Nanobody mutants against the ribosomal subunit interface protein: an annotated walk-through

The target is the ribosomal subunit interface protein from a member of the DPANN group, possibly only one domain of it.

Target sequence: MEPIQIIGMDKIENDVDRETVNKIVNIYYEKIQRSLKNITNVTLHVKSHSKGGKAKKWDLRVKVIAPTKVFEAQESDWELARTLHRVFKNIEREIEHYFKD

Starting nanobody, with residues numbered straight along the chain rather than by an antibody scheme: QVQLQESGGGLVQPGGSLRLSCAASGTTFPIFLMGWYRQAPGKERELVASITTSGSARYAESVEGRFTISRDNVKNTLYLQMNSLKPEDTAMYYCRDNLFGSWGQGTQVTVSS

Predicted structure:
């Protein structure tokens, strides 16, 4: 299984957005790897919706597969970086709750 | 657009060593996650090892202890040190940008007595 994959890469149209994805995924992958120890896969599903060609709304879904559990979150926002941070922070909260229970 | 070029493959006897290199170009930042894959004749392409920009590495069970993945983020180059090579390591070896999905053209490793 691939350690990480992005579905909807064509929605990430420029180098600034690609660099944003690269940096933020890096941050959270390292954090999630430490908390779960045995990540099988991280999948980021990217969708975007244009309104009149000026504004783009991002819809991001993250799935983290570990041997014993699957963690999933989805967020939407007009800012790519904020949406990435929000969806991954939700994953981190799910992981925290899993280990508390 | 990221371009990947592998080198360092060849013919080697069992027990020998090879070092593969992969030069990445067409990017302004170090790619977060890169990996080495291999494909033997009649088999599916499989992950051999992967490494993050911070140096966190993972290995397939079949190569752990024998292979070492490393990278140089300044040169944007990925390496695979292969020791104690076995005939079953014979394959085409590919470099991959695991985040954005680009593949190199591959370099052949043949381990033959």
């Amino acid at each position: 299984m691939e350690p990480i994959q992005i579905i909807g890469m064509d929605k990430i149209e420029n180098d600034v957005d690609r660099e944003t994805v690269n940096k933020i995924v890096n941050i959270y992958y390292e954090k999630i790897q430490r908390s779960l120890k045995n990540i099988t896969n991280v999948t980021l599903h990217v969708k975007s919706h244009s309104k009149g060609g000026k504004a783009k709304k991002w819809d991001l879904r993250v799935k983290v597969i570990a041997p014993t559990k699957v963690f999933e979150a989805q967020e939407s926002d007009w800012e790519l970086a904020r949406t990435l941070h929000r969806v991954f922070k939700n994953i981190e909260r799910e992981i925290e709750h899993y280990f508390k229970d | 657009q990221v371009q990947l070029q592998e080198s360092g493959g060849g013919l080697v006897q069992p027990g020998g060593s090879l070092r593969l290199s992969c030069a990445a170009s067409g990017t302004t930042f170090p790619i977060f996650l890169m990996g080495w894959y291999r494909q033997a004749p009649g088999k599916e392409r499989e992950l051999v090892a992967s490494i993050t920009t911070s140096g966190s590495a993972r290995y397939a069970e079949s190569v752990e202890g024998r292979f070492t993945i490393s990278r140089d983020n300044v040169k944007n180059t990925l390496y695979l040190q292969m020791n104690s090579l076995k005939p079953e390591d014979t394959a085409m070896y590919y470099c991959r940008d695991n985040l954005f999905g680009s593949w190199g053209q591959g370099t052949q490793v043949t381990v033959s007595s």

Every structure and every binding effect described here is a computer prediction, not a laboratory measurement.

The first mutant carries F29N and is built on the starting design, which serves as the parent, meaning the best design so far. Phe29 sits in CDR1 of the binder, where it packs against Arg18, Glu19 and Asn22 on a target helix. In terms of binding the target, F29N presumably makes the binder about on par with the parent, so the parent stays. In the model, Asn29 hydrogen-bonds to Glu19 through both its side chain and its backbone, and the binder's Gln1, Thr27 and Thr28 pick up polar contacts with the same helix. The likely reason for the near tie is that a polar side chain suits this charged, polar stretch about as well as an aromatic ring does.

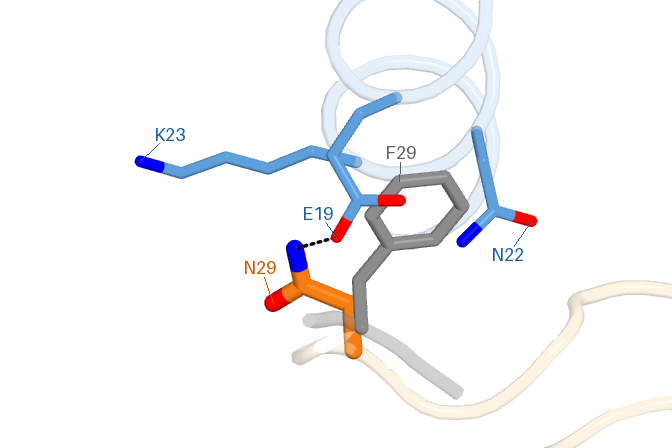
F29N in close-up, with the old side chain in gray, the new one in orange and the target's Glu19, Asn22 and Lys23 in blue. Dashes in these pictures mark polar contacts in a single prediction; the text follows the consensus of the predictions, so the two can differ.

The next mutant has L33R, also in CDR1. In the parent, Leu33 packs on the target's Pro3 and Ile4, at the start of the chain. In the presence of L33R, binding to the target is predicted to be greatly diminished, and the mutation is dropped. The model offers no reliable placement for this complex, so there are no new contacts to read. A plausible reason is that the long, charged arginine is a poor replacement for leucine beside proline and isoleucine.

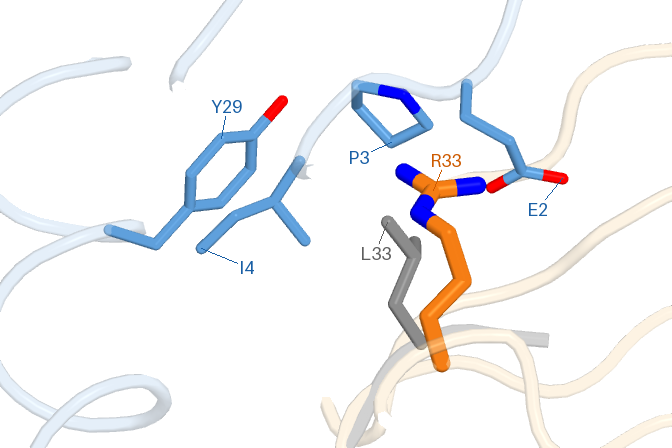
L33R in close-up, with the target's Glu2, Pro3, Ile4 and Tyr29.

N98T moves to CDR3. Asn98 lies at the edge of the contact, only grazing the target's Glu2, Pro3 and Ile4. Quick pass on N98T: it seems to help binding a great deal, at least by prediction, and this mutant becomes the new parent. Thr98 itself still makes only light contact, now with Ile4 and Ile6. The clearer change is at the binder's Phe32, which now packs on both of those isoleucines, while Leu33 lets go of Ile4, Leu99 lets go of Ile6, and Tyr37 loses its hydrogen bond to Glu2. Threonine is less polar than asparagine, which may suit the isoleucines better, but the contacts do not fully account for so large a gain.

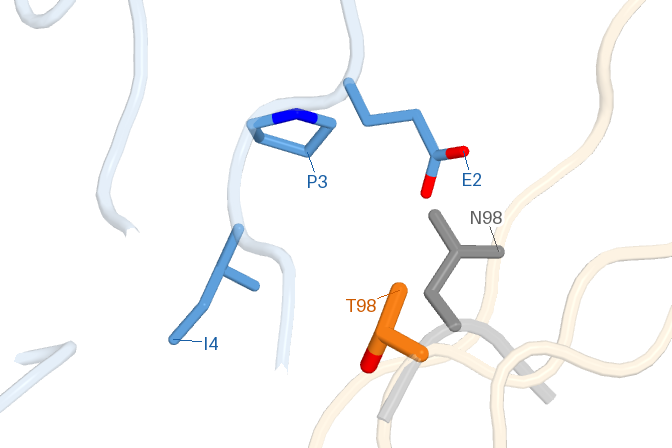
N98T in close-up, with the target's Glu2, Pro3 and Ile4.

F32L changes the CDR1 residue that has just gained those contacts. In the parent, Phe32 packs on Ile4, Ile6, Asn22, Val25 and Asn26 of the target, and its backbone hydrogen-bonds to Asn22. F32L is predicted to leave the design a much weaker binder, and the parent is kept. No trustworthy pose comes out of the modelling, so the contacts cannot be compared. Leucine is also greasy, but it is smaller and lacks the aromatic ring, so it probably fills this spot less well.

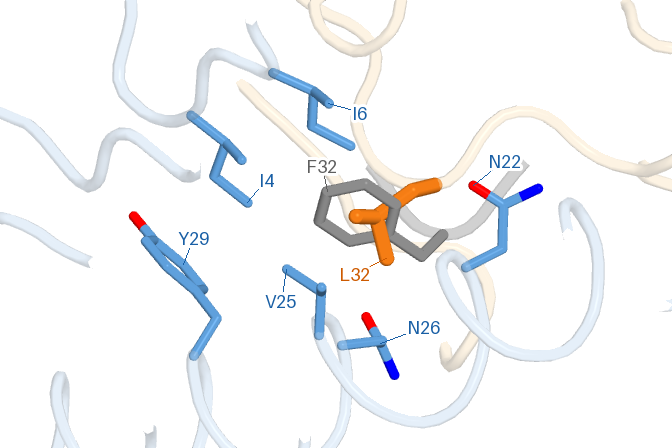
F32L in close-up, with the target's Ile4, Ile6, Asn22, Val25, Asn26 and Tyr29.

T52L is in CDR2, where Thr52 hydrogen-bonds to Glu30 on a target helix. In terms of binding the target, T52L presumably makes the binder superior to the parent, and it is carried forward. Leu52 gives up the hydrogen bond and instead packs on Tyr29 and Glu30. The gain probably comes from the larger, nonpolar side chain covering the ring of Tyr29, which appears to be worth more here than the lost polar contact.

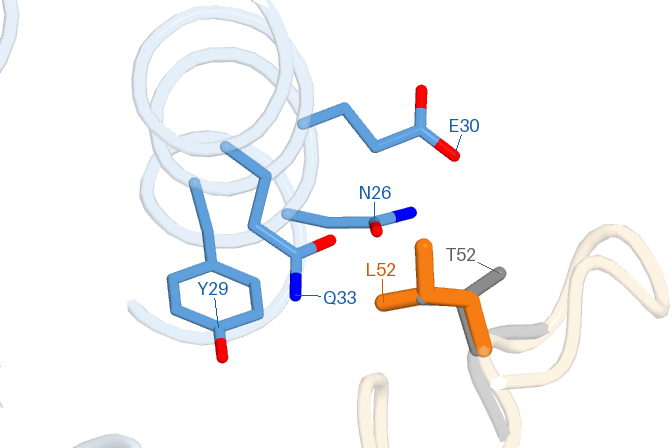
T52L in close-up, with the target's Asn26, Tyr29, Glu30 and Gln33.

F100V returns to CDR3. Phe100 packs on the target's Met9 and Arg18. In the presence of F100V, binding to the target appears severely diminished in the prediction, and the parent stands. Val100 just brushes Met9 and no longer reaches Arg18. The whole pose shifts as well: Leu33 goes back to Pro3 and Ile4, and Phe32 loses its packing on Ile6 and Asn22. Valine is nonpolar but much smaller than phenylalanine, so it likely leaves a gap.

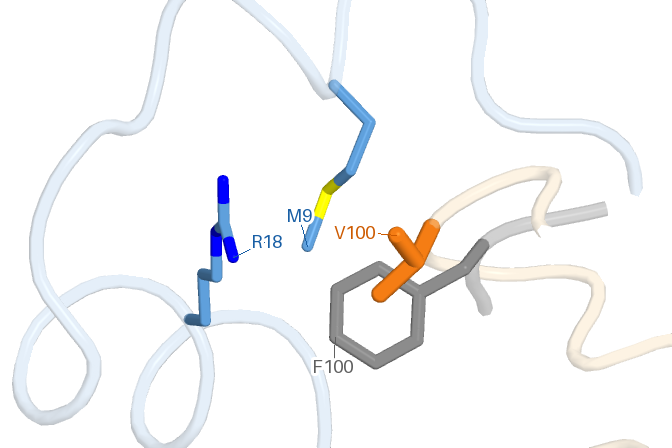
F100V in close-up, with the target's Met9 and Arg18.

F32Y puts a tyrosine at position 32, where the parent's Phe32 still packs on Ile4, Ile6, Asn22, Val25 and Asn26 and hydrogen-bonds to Asn22 through its backbone. Quick pass on F32Y: it seems to hurt binding badly, as far as the prediction goes, and it is not kept. Once again the model cannot settle on a believable complex. Tyrosine keeps the ring and adds only a hydroxyl, so the likely problem is a polar group placed among mostly greasy neighbors.

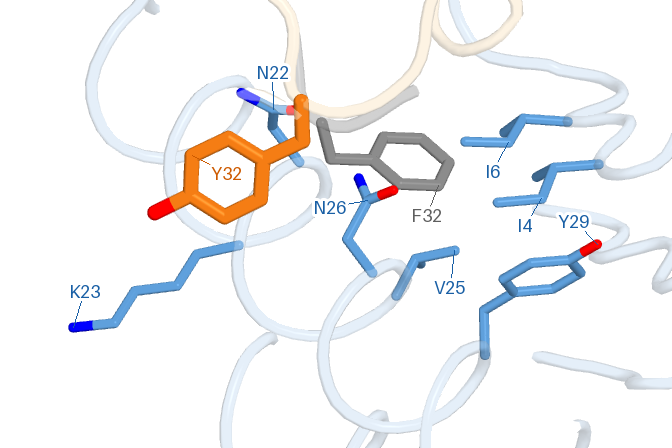
F32Y in close-up, with the target's Ile4, Ile6, Asn22, Lys23, Val25, Asn26 and Tyr29.

F100Q tries a polar side chain where the parent's Phe100 packs on Met9 and Arg18. F100Q is expected to leave the design a far weaker binder, and the parent remains. Gln100 still packs on Met9 but loses Arg18. Elsewhere, Phe29 also lets go of Arg18, and Phe32 again gives up Ile6 and Asn22. Glutamine lacks the bulk and greasiness of an aromatic ring, which is the probable cause.

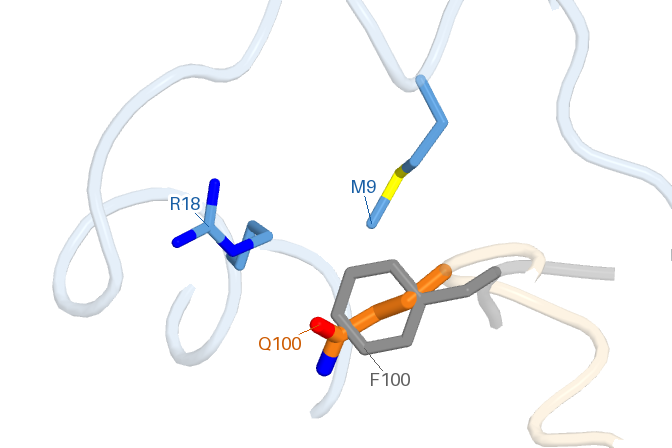
F100Q in close-up, with the target's Met9 and Arg18.

L52F replaces the leucine in CDR2 that packs on the target's Tyr29 and Glu30. In terms of binding the target, L52F presumably makes the binder roughly on par with the parent, so nothing changes hands. Phe52 keeps Tyr29 but not Glu30. At the other end of the interface, Leu33 and Ser50 gain contacts with Glu2, while Arg96 loses its salt bridge to that residue. Both side chains are large and nonpolar, which may be why they score alike against Tyr29.

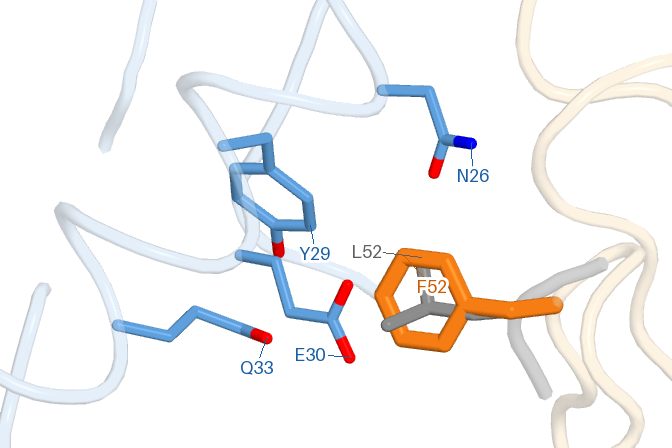
L52F in close-up on the parent of this trial, with the target's Asn26, Tyr29, Glu30 and Gln33.

P30S alters the CDR1 proline whose backbone hydrogen-bonds to the target's Asn22. In the presence of P30S, predicted binding to the target appears heavily diminished, and the mutation is set aside. Ser30 keeps that same backbone hydrogen bond, so the local contact does not explain the drop. The losses lie next door, where Phe32 gives up Ile6 and Asn22. Proline stiffens a loop and serine does not, so a less well held CDR1 is one possible reason.

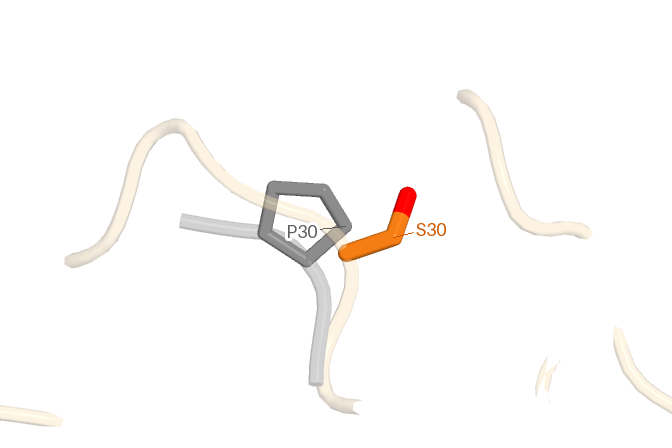
P30S in close-up, with no target residue near enough to be drawn.

P30R places a long, positively charged side chain at the same position, where Pro30 offers only its backbone hydrogen bond to Asn22. Quick pass on P30R: it seems to hurt binding strongly, according to the prediction, and the parent is unchanged. The modelled complex is too uncertain to interpret. Arginine, like serine, lacks proline's rigid ring, and it adds bulk and charge too, so the cause cannot be pinned to one property.

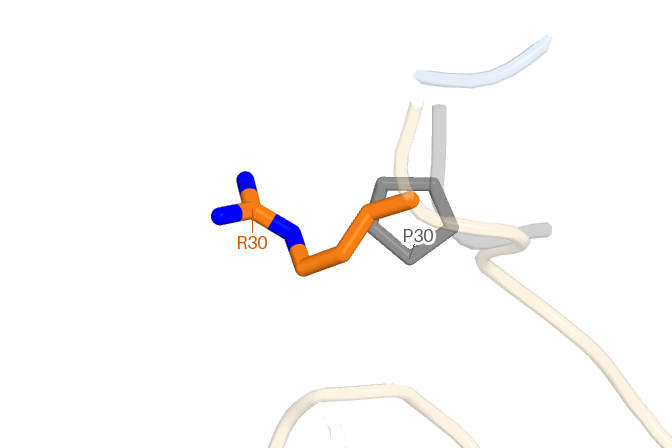
P30R in close-up, with no target residue near enough to be drawn.

F32R brings a charge to position 32, in place of the ring that packs on Ile4, Ile6, Asn22, Val25 and Asn26 of the target. F32R is predicted to leave the design a much weaker binder, and it goes no further. There is no dependable pose to examine. A charged side chain is probably costly among isoleucines and a valine.

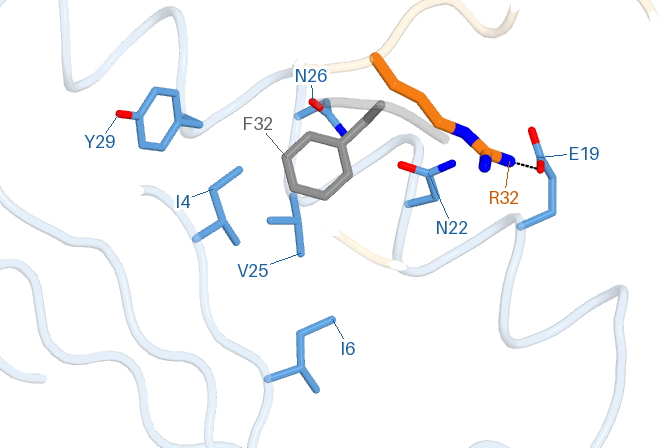
F32R in close-up, with the target's Ile4, Ile6, Glu19, Asn22, Val25, Asn26 and Tyr29.

T98F revisits the CDR3 position where Thr98 now lightly touches Ile4 and Ile6. In terms of binding the target, T98F presumably makes the binder superior to the parent, and it becomes the new parent. Phe98 packs on Glu2, Pro3 and Ile4. The reason is probably size: a large aromatic side chain can cover the proline and isoleucine that threonine hardly reaches.

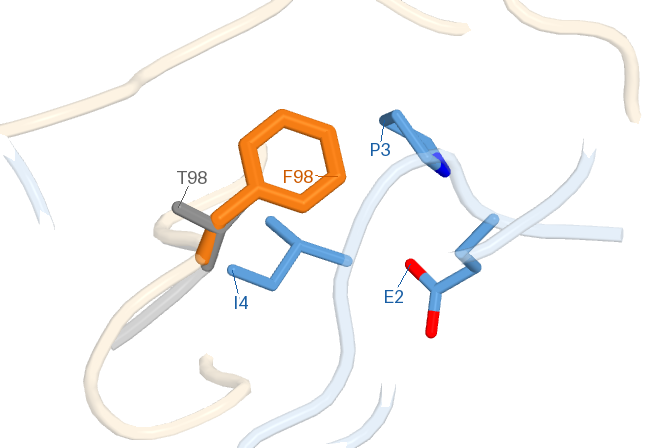
T98F in close-up, with the target's Glu2, Pro3 and Ile4.

T53H is in CDR2, where the side chain of Thr53 hydrogen-bonds to Asn26 on the target helix. In the presence of T53H, binding to the target is predicted to be much diminished, and the parent is retained. His53 still hydrogen-bonds to Asn26, but now through its backbone, and Phe32 loses its packing on Tyr29. Histidine is considerably bulkier than threonine, which may disturb this part of the interface.

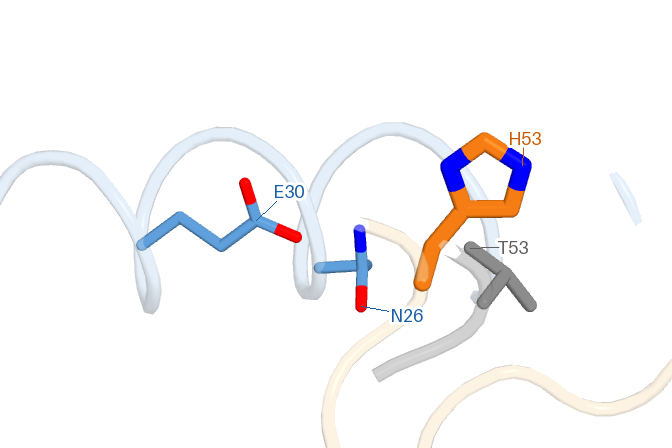
T53H in close-up, with the target's Asn26 and Glu30.

L52F now appears a second time, on a parent that carries Phe98. Leu52 still packs on Tyr29 and Glu30. Quick pass on L52F: it seems close to binding-neutral in the prediction, and leucine stays. As before, Phe52 keeps Tyr29 and loses Glu30. This time Phe32 and Leu33 also let go of Tyr29, and Thr53 loses its hydrogen bond to Asn26. The bulk of the new ring against Tyr29 may offset those losses.

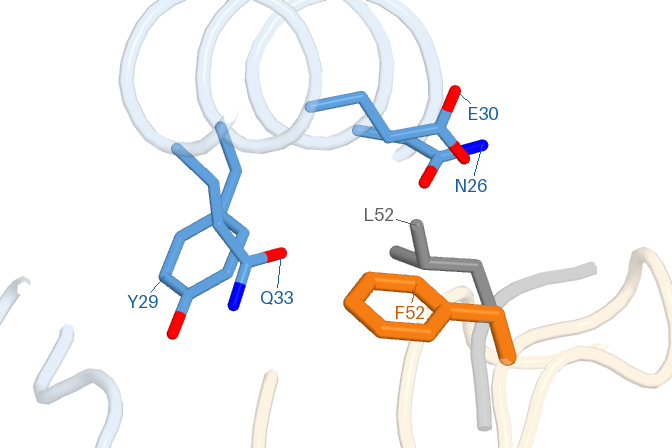
L52F in close-up on the Phe98 parent, with the target's Asn26, Tyr29, Glu30 and Gln33.

F32W tests the largest aromatic side chain at position 32. The parent's Phe32 packs on Ile4, Ile6, Asn22, Val25, Asn26 and Tyr29, with its backbone hydrogen bond to Asn22. F32W is expected to leave the design a far weaker binder, and the parent holds. Trp32 keeps the backbone bond and packs on Asn22 and Asn26, but it loses the isoleucines, Val25 and Tyr29. New contacts from Thr28 and Phe29 to Asp15 do not make up for this. Tryptophan is probably too large for the space phenylalanine occupies.

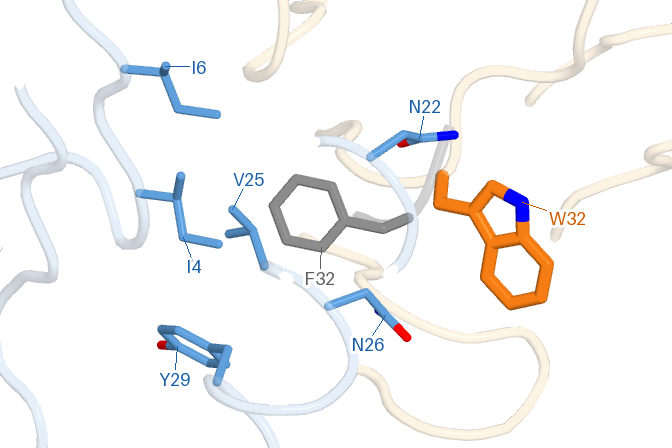
F32W in close-up, with the target's Ile4, Ile6, Asn22, Val25, Asn26 and Tyr29.

L99F enlarges a CDR3 leucine that packs on the target's Met9 and Asn22. In terms of binding the target, L99F presumably makes the binder about on par with the parent, which therefore stays. Phe99 spreads over Ile6, Met9, Arg18, Val21 and Asn22, while Phe32 loses Ile6. The wider contact of the bigger side chain may be balanced by that loss.

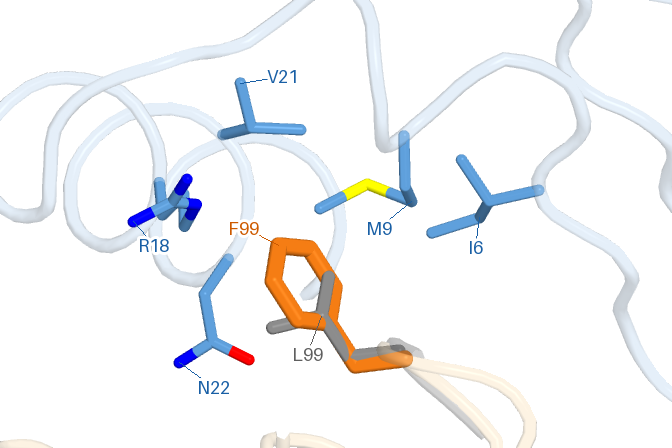
L99F in close-up, with the target's Ile6, Met9, Arg18, Val21 and Asn22.

I31Y changes a CDR1 residue that only skims the target's Asn22. In the presence of I31Y, predicted binding to the target appears greatly diminished, and the mutation is rejected. Tyr31 touches Asn22 just as lightly as before. Leu33 gains Pro3 and Phe32 loses Tyr29, shifts that hardly explain so large a drop. Tyrosine is bulkier and more polar than isoleucine, but how that does the damage is unclear.

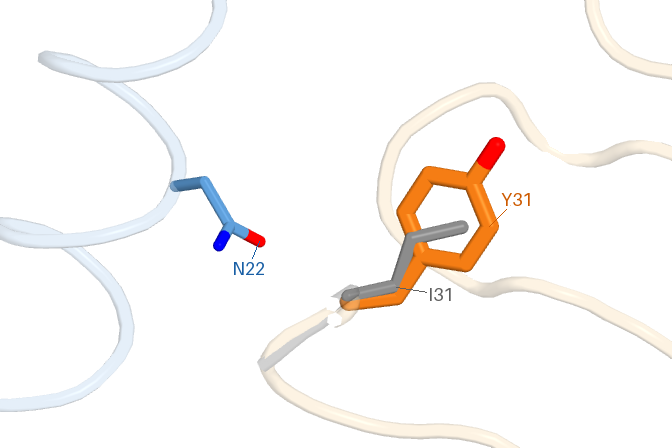
I31Y in close-up, with the target's Asn22.

R96K swaps one positively charged side chain for another in CDR3, where Arg96 forms a salt bridge with the target's Glu2. Quick pass on R96K: it seems nearly binding-neutral by prediction, and the parent is kept. Lys96 preserves the salt bridge. Arg58 gains packing on Gln33, and Phe98 loses its packing on Glu2. The retained positive charge is the likely reason so little changes.

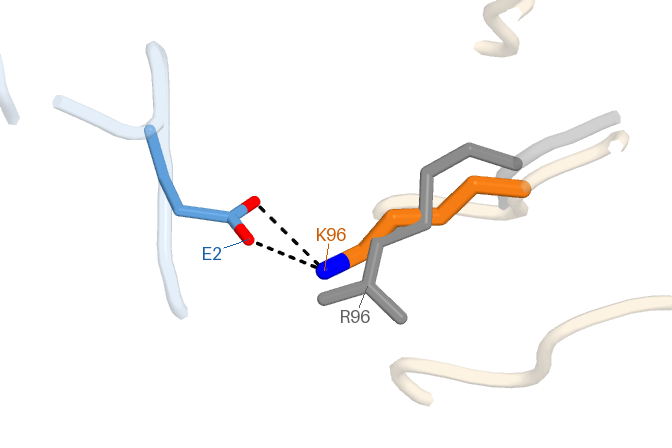
R96K in close-up, with the target's Glu2.

The overall best design is therefore the parent carrying T52L and, at position 98, phenylalanine in place of the original asparagine. It is predicted to bind far better than the starting design, and its modelled interface is a confident one.

Final sequence: QVQLQESGGGLVQPGGSLRLSCAASGTTFPIFLMGWYRQAPGKERELVASILTSGSARYAESVEGRFTISRDNVKNTLYLQMNSLKPEDTAMYYCRDFLFGSWGQGTQVTVSS

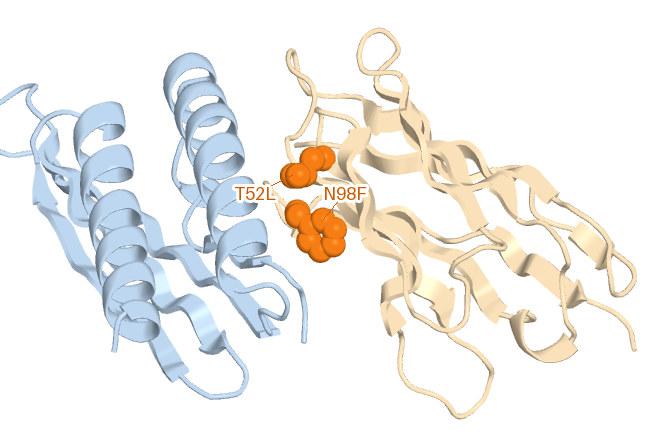
The whole final complex, with the target in pale blue, the binder in pale orange and the side chains that differ from the start as orange spheres.

Taken together, the predictions favor a binder that sets greasy side chains of well-chosen size against two neighboring parts of this target: the start of the chain, from Glu2 to Ile6, and the helical face that includes Asn22, Asn26 and Tyr29. Position 32 is the most demanding. It favors phenylalanine, and leucine, tyrosine, tryptophan and arginine are all predicted to be much worse, so both size and polarity appear to matter. Position 100 also favors phenylalanine over the smaller valine and the polar glutamine.

Position 98 favors a large aromatic residue over threonine, and threonine over asparagine. Position 52 favors a large nonpolar side chain, with leucine and phenylalanine about equal and both apparently preferable to threonine, although phenylalanine was never compared with threonine directly. Position 99 accepts either leucine or phenylalanine. Position 33 is best kept nonpolar, though arginine is the only alternative tried there.

Polar and charged groups have their place at the edges. Position 96 works equally well with arginine or lysine facing Glu2, and position 29 tolerates asparagine near Glu19, at least in the starting design. Proline at 30, isoleucine at 31 and threonine at 53 are best left alone, even though their direct contacts are modest and only partly explain why. Above all, the predictions advise against placing charge or extra polarity at position 32, and against shrinking the aromatic side chain at position 100.